The target is a DUF2750 domain-containing protein from Aeromonadales. Its binding site combines strands, loops and parts of helices, with acidic side chains scattered among hydrophobic ones.

Target sequence: MAKLTEKEYEAIQSLNAEYRQAMFMRVAKEENGFYILADSEGPLILEDTEEDEDHNIFSILPVWSHEELAAGYAEKNSMEGFKPQFVTTQVWNEKWVPAFREQQNVLIGFMPISDKDFSVESPIEF

The binder is a nanobody, which starts as: QVQLVESGGGMVQPGGSLRLSCAASGFTIHTYGMSWVRRAPGKGPEWVSYIIGFNGRTIYADSVKGRFTISRDNAKNTLYLQMNSLKPEDTALYYCARHNRFNPLIIAYWGQGTQVTVSS

Structure prediction before any mutation:
Amino acid sequence: MAKLTEKEYEAIQSLNAEYRQAMFMRVAKEENGFYILADSEGPLILEDTEEDEDHNIFSILPVWSHEELAAGYAEKNSMEGFKPQFVTTQVWNEKWVPAFREQQNVLIGFMPISDKDFSVESPIEF
Amino acid sequence: QVQLVESGGGMVQPGGSLRLSCAASGFTIHTYGMSWVRRAPGKGPEWVSYIIGFNGRTIYADSVKGRFTISRDNAKNTLYLQMNSLKPEDTALYYCARHNRFNPLIIAYWGQGTQVTVSS
């Protein structure tokens, strides 16, 4: 299903990172997939570095359980041209996970919302 | 189509300041890692500074820390490099660069560059 009511959308905004990750894992399993943001050049990738490491930049692929959450993130962060795109678990496991493991500095970021922390993990199959 | 156009270079005496600009078009600047890279005469490229797209964190080469400041204006889709306390060794062609989305070690696009010359 994956549609959110306005109340559900707002309730998710108040969940901590651990609960948002757990919700993602449950919904992605139930729906056999999840959402990313993508534009004409591909998926949105966030970057960061550890505070005490000057030059080691790592990449974070943000993922969402619901289309509305991904779309809301793009809107709140002024990411023009980025639209939600559904990724099946089959495509994820067969193509994305192997590609990210080869690169070795890509993490998965679960359920980002604008001004809150979100959990990250190394690429895993779902 | 992706375009990066640098400006603001010129001649300046040691100790002087310059501000470089890079007008970006064809993409949204804060969704990519962006950097300044310079090429001194007879040398290969040297990265100077990087700004992380997501959170705006900045990273600098040791040779420019405390003197240079990378910044951006998301509404104007423009990247900047403020260069203070310039030294003769800062003389170079300065490029604005957009990094690859999946591998930030790879530069995907650069501009044509703007010349900075620091001499007495």

All structures and outcomes here are computed predictions, with no experimental measurements behind them. Residues are numbered sequentially along each chain, not by an antibody scheme. Every swap is made in the binder, on the best design so far, called the current lead.

The first trial is Ile59→Leu in CDR2, where the isoleucine rests against target Ile57. With this swap in place, the target is predicted to be engaged about as well as by the starting design, which remains the current lead. Leucine still touches target Ile57 and also reaches Asp54, so either hydrophobic shape seems to fit.

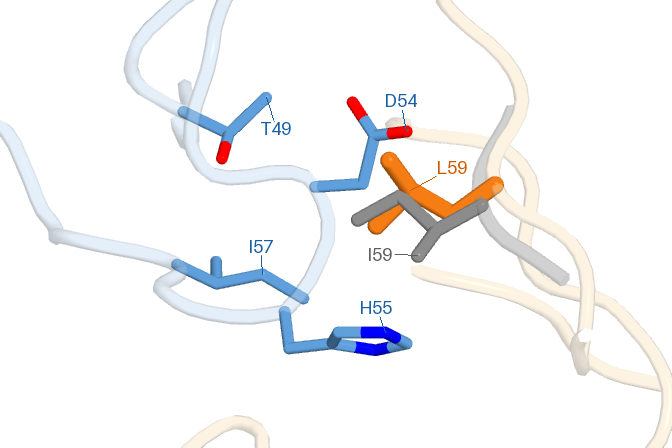
Ile59→Leu, with the old side chain in gray, the new one in orange, and target Thr49, Asp54, His55 and Ile57 in blue. Throughout, dashed lines are the polar contacts of just the one model drawn; the discussion ignores those that don't recur across predictions.

Gly53→Ser adds a side chain to a CDR2 residue that only grazes target Glu47. The variant is predicted to engage the target more strongly than the current lead does, and it takes over. Serine lies against Glu47 and forms hydrogen bonds with it that involve both backbones. A small polar residue probably helps fasten the loop to this target strand.

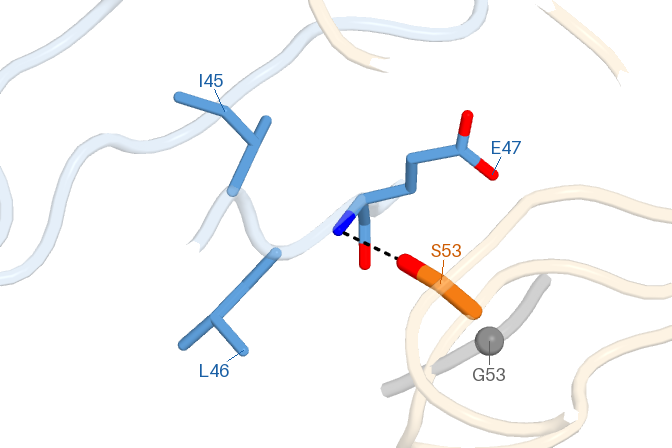
Gly53→Ser beside target Ile45, Leu46 and Glu47.

Ile59→Leu/Arg98→Tyr alters two loops. Binder Ile59 now touches target His55 and Ile57, while Arg98 in CDR3 forms a salt bridge with target Glu41. The predicted consequence is weakened binding, and the pair is dropped. No reliable pose emerges. Since Leu59 was tolerated earlier, suspicion falls on the loss of the arginine, though this trial cannot separate the two.

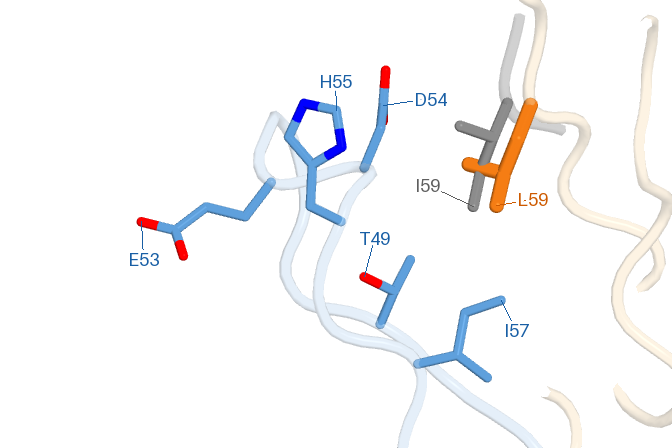
The Ile59→Leu part of the pair, with target Thr49, Glu53, Asp54, His55 and Ile57.

Ser53→Thr adds a methyl group to the CDR2 residue that hydrogen-bonds with target Glu47. Once it is introduced, the modelled binder is neither clearly tighter nor weaker, so serine stays. Threonine makes the same contacts, although binder Asn55 loses its hydrogen bond to target Asp48. The methyl apparently fits but brings no net benefit.

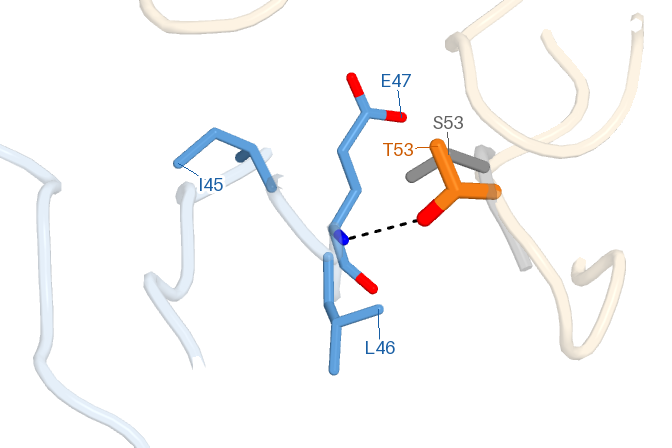
Ser53→Thr next to target Ile45, Leu46 and Glu47.

Arg98→Tyr, now alone, replaces the CDR3 salt-bridge partner of target Glu41. With tyrosine in place, the target is expected to be engaged less well than by the current lead, so arginine is retained. The complex is too uncertain to read contacts from, but a neutral ring cannot replace a charge pair. This swap could by itself account for the earlier double variant's result.

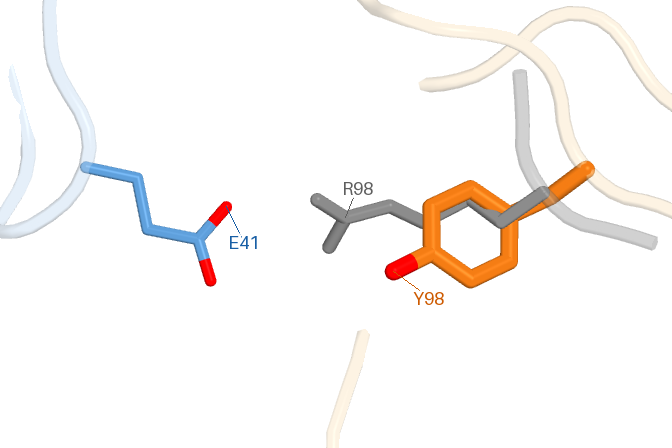
Arg98→Tyr with target Glu41.

In His30→Arg/Phe102→Leu, the outgoing CDR1 histidine hydrogen-bonds to the backbone of target Asn77. The CDR3 phenylalanine lies against target Pro43 and Ile45, and its backbone bonds to Gln103. The double variant is predicted to engage the target more strongly and becomes the current lead.

Arg30 reaches the backbones of target Asn77 and Ser78. Leu102 touches target Ile45 and Phe100, with its backbone bonding to Ser59 and Gln103, and binder Asn103 also settles against Gln103. In CDR2, Ser53 loses some contact with target Glu47, and Asn55 its bond to target Asp48. Arginine's reach or leucine's fit may outweigh these losses, but neither swap can be credited alone.

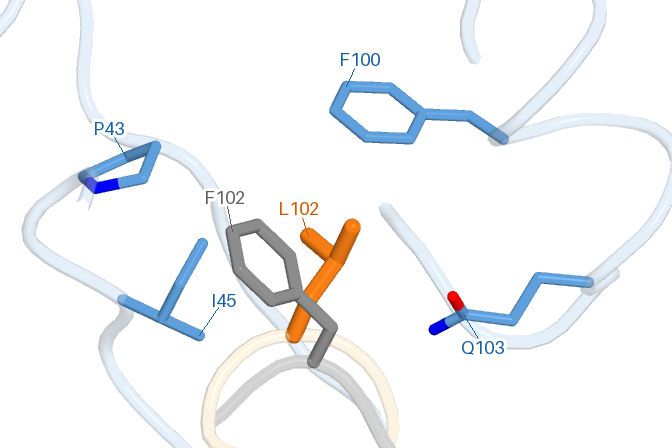
The Phe102→Leu part of the pair, among target Pro43, Ile45, Phe100 and Gln103.

Arg101→Ile changes a CDR3 residue that forms a salt bridge with target Asp39 and leans on Ile45 and Phe82. The computed consequence is greatly weakened binding, and the current lead stands. The variant has no dependable placement on the target. Isoleucine is hydrophobic but short and uncharged, so it probably cannot serve both the acid and the nonpolar patch.

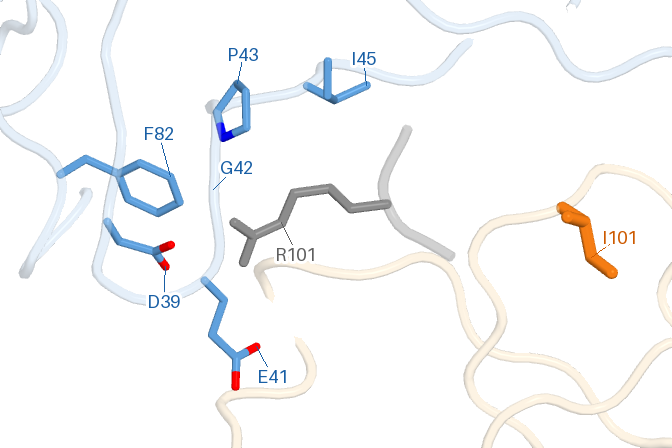
Arg101→Ile laid onto the earlier design's pose, near target Asp39, Ile45 and Phe82.

Arg101→Val puts a smaller side chain at the same contact with target Asp39, Ile45 and Phe82. Once it is introduced, the nanobody becomes a far weaker binder in the prediction, and the swap is discarded. Again the pose is unresolved. Valine shares isoleucine's lack of charge and reach, which suggests a common cause.

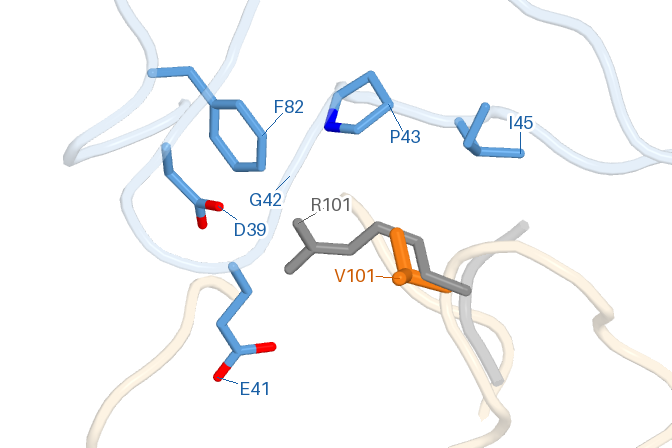
Arg101→Val with target residues including Asp39, Ile45 and Phe82.

Ile52→Gly removes a CDR2 side chain that lies across target Glu47, Asp48 and Thr49. With glycine in place, predicted engagement is worse than for the current lead, which keeps its isoleucine. Glycine hardly reaches Glu47, binder Tyr50 stops packing against that residue, and the CDR1 contacts rearrange. Lost packing and a more flexible loop are plausible reasons.

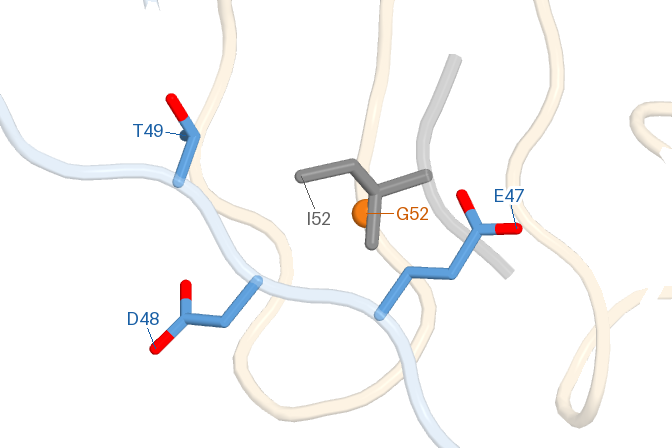
Ile52→Gly opposite target Glu47, Asp48 and Thr49.

Tyr32→Lys replaces a CDR1 residue that hydrogen-bonds to target Glu41. The variant is modelled as engaging the target about as strongly as the current lead, and it is not carried forward. Lysine forms a salt bridge with Glu41, and binder Arg101 gains a hydrogen bond to the backbone of target Pro43. The cost of stripping water from the new charge may offset these gains.

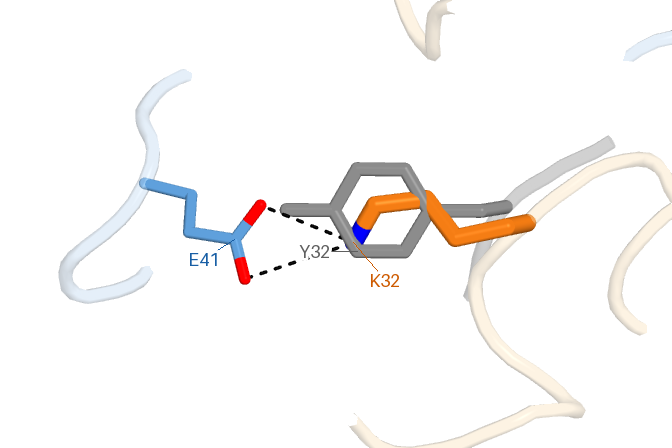
Tyr32→Lys beside target Glu41.

Phe54→Lys exchanges a CDR2 ring that sits against target Leu44 and Met79. The expected consequence is much weaker binding, so phenylalanine stays. No trustworthy complex is obtained, but these nonpolar neighbours likely offer a charged amine little in return for the lost aromatic packing.

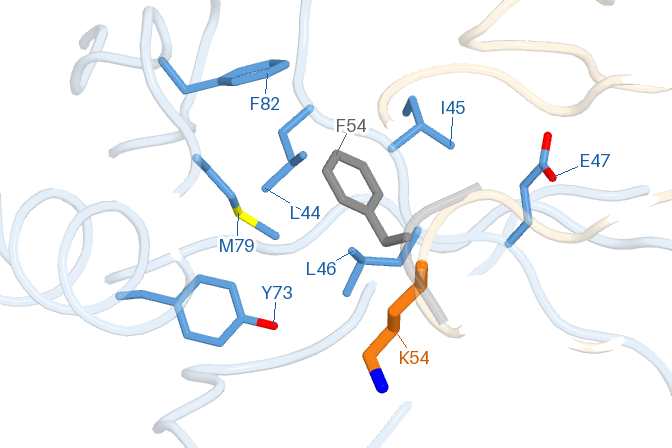
Phe54→Lys laid onto the earlier design's pose, near target Leu44, Leu46, Tyr73, Met79 and Phe82.

Arg57→Lys shortens a CDR2 residue that forms a salt bridge with target Asp48, touches Thr49 and hydrogen-bonds to its backbone. Once lysine is introduced, the nanobody becomes a tighter predicted binder and the current lead. The salt bridge survives, the Thr49 contacts go, and binder Asn55 gains a hydrogen bond to the backbone of target Glu47. The loop may sit more comfortably, though the contacts do not clearly explain the gain.

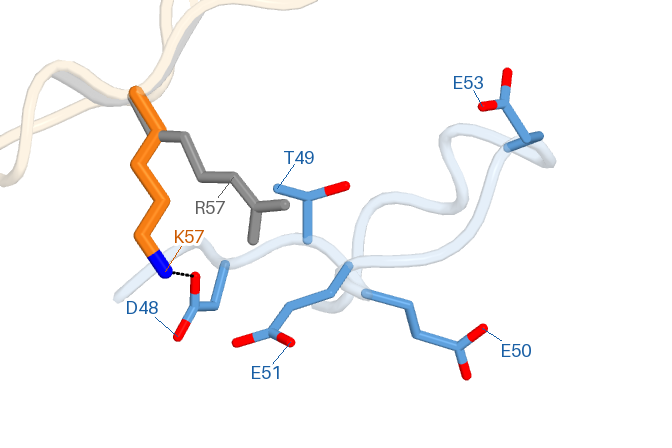
Arg57→Lys with target Asp48, Thr49, Glu50, Glu51 and Glu53.

Arg101→Leu returns to the CDR3 arginine, which still meets target Asp39, Ile45 and Phe82 and now bonds through its backbone to Ser59. With leucine in place, the target is predicted to be engaged far less well, and the current lead is unchanged. The binding geometry is uncertain. Leucine branches farther from the backbone than isoleucine or valine yet fares similarly, which points to the missing charge and length.

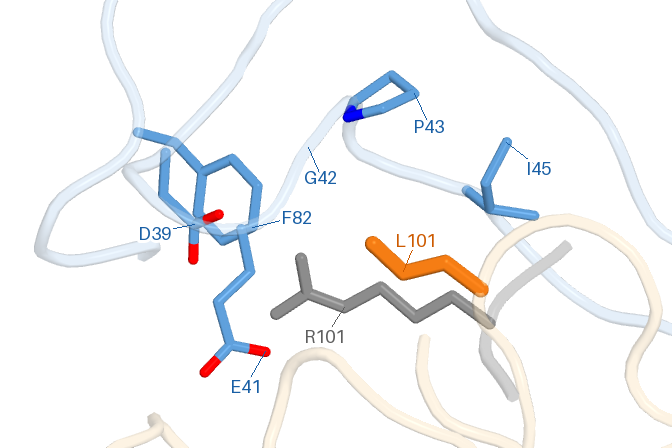
Arg101→Leu near target Asp39, Pro43, Ile45 and Phe82.

Tyr50→Leu/Pro104→Ile changes a CDR2 and a CDR3 residue that both touch target Ile57. The tyrosine also contacts target Glu47 and hydrogen-bonds to it. This variant is computed to engage the target less strongly than the current lead and is set aside.

Leu50 keeps only the Ile57 contact, while Ile104 touches both target residues. Binder Ser53 gains a hydrogen bond to target Glu47, but Leu102 loses its backbone bond to target Ser59. Losing the tyrosine's hydroxyl, the proline's rigidity or both could be responsible.

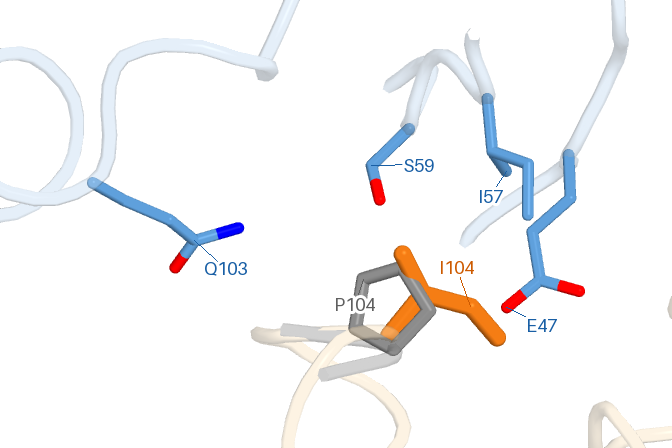
The Pro104→Ile part of the pair, with target Glu47, Ile57, Ser59 and Gln103.

Ser53→Asn puts an amide in CDR2, where serine currently touches target Glu47 and bonds to it through its own backbone. The predicted consequence is greatly strengthened binding, and the swap is kept. Asparagine preserves those contacts and adds hydrogen bonds to the backbones of target Ile45 and Glu47, while binder Asn55 gives up its bond to the latter. The amide probably spans more target backbone than the hydroxyl of serine or threonine can.

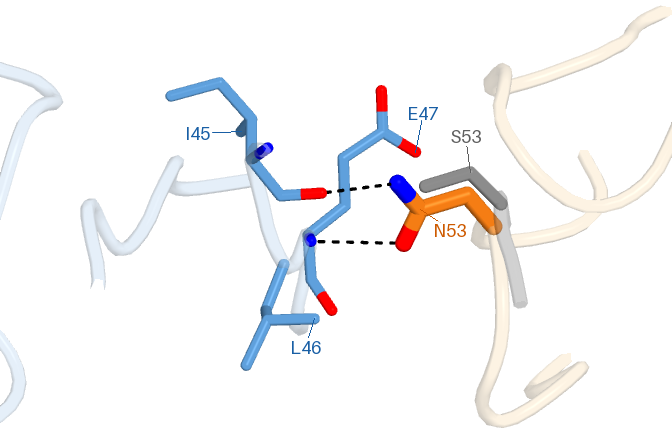
Ser53→Asn alongside target Ile45, Leu46 and Glu47.

The best design overall carries His30→Arg/Gly53→Asn/Arg57→Lys/Phe102→Leu. It is predicted to bind far better than the start, and its interface is modelled with confidence.

Final sequence: QVQLVESGGGMVQPGGSLRLSCAASGFTIRTYGMSWVRRAPGKGPEWVSYIINFNGKTIYADSVKGRFTISRDNAKNTLYLQMNSLKPEDTALYYCARHNRLNPLIIAYWGQGTQVTVSS

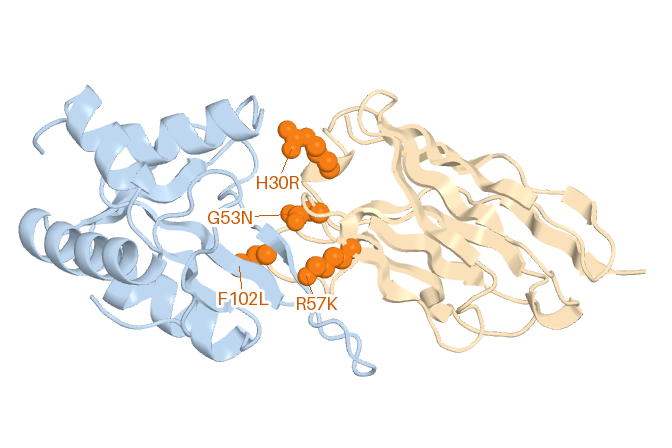
The whole final complex, with the target in pale blue, the binder in pale orange and the side chains that differ from the start as orange spheres.

Against this target, the predictions favor an interface carried mainly by CDR2 and CDR3, with positive charges facing the acids. Binder Arg101 pairs with target Asp39, Arg98 with target Glu41, and Lys57 with target Asp48. They also favor hydrophobic bulk at binder Ile52 and Phe54, with an asparagine between them to bond to the target's backbone. Binder Arg30 and Leu102 are supported only as a pair, as is keeping Tyr50 and Pro104. Binder position 59 accepts leucine and position 32 lysine, without clear benefit.

The swaps to avoid most are aliphatic replacements for binder Arg101 and lysine in place of Phe54. Tyrosine at position 98, glycine at position 52 and the Tyr50→Leu/Pro104→Ile pair also lower predicted binding.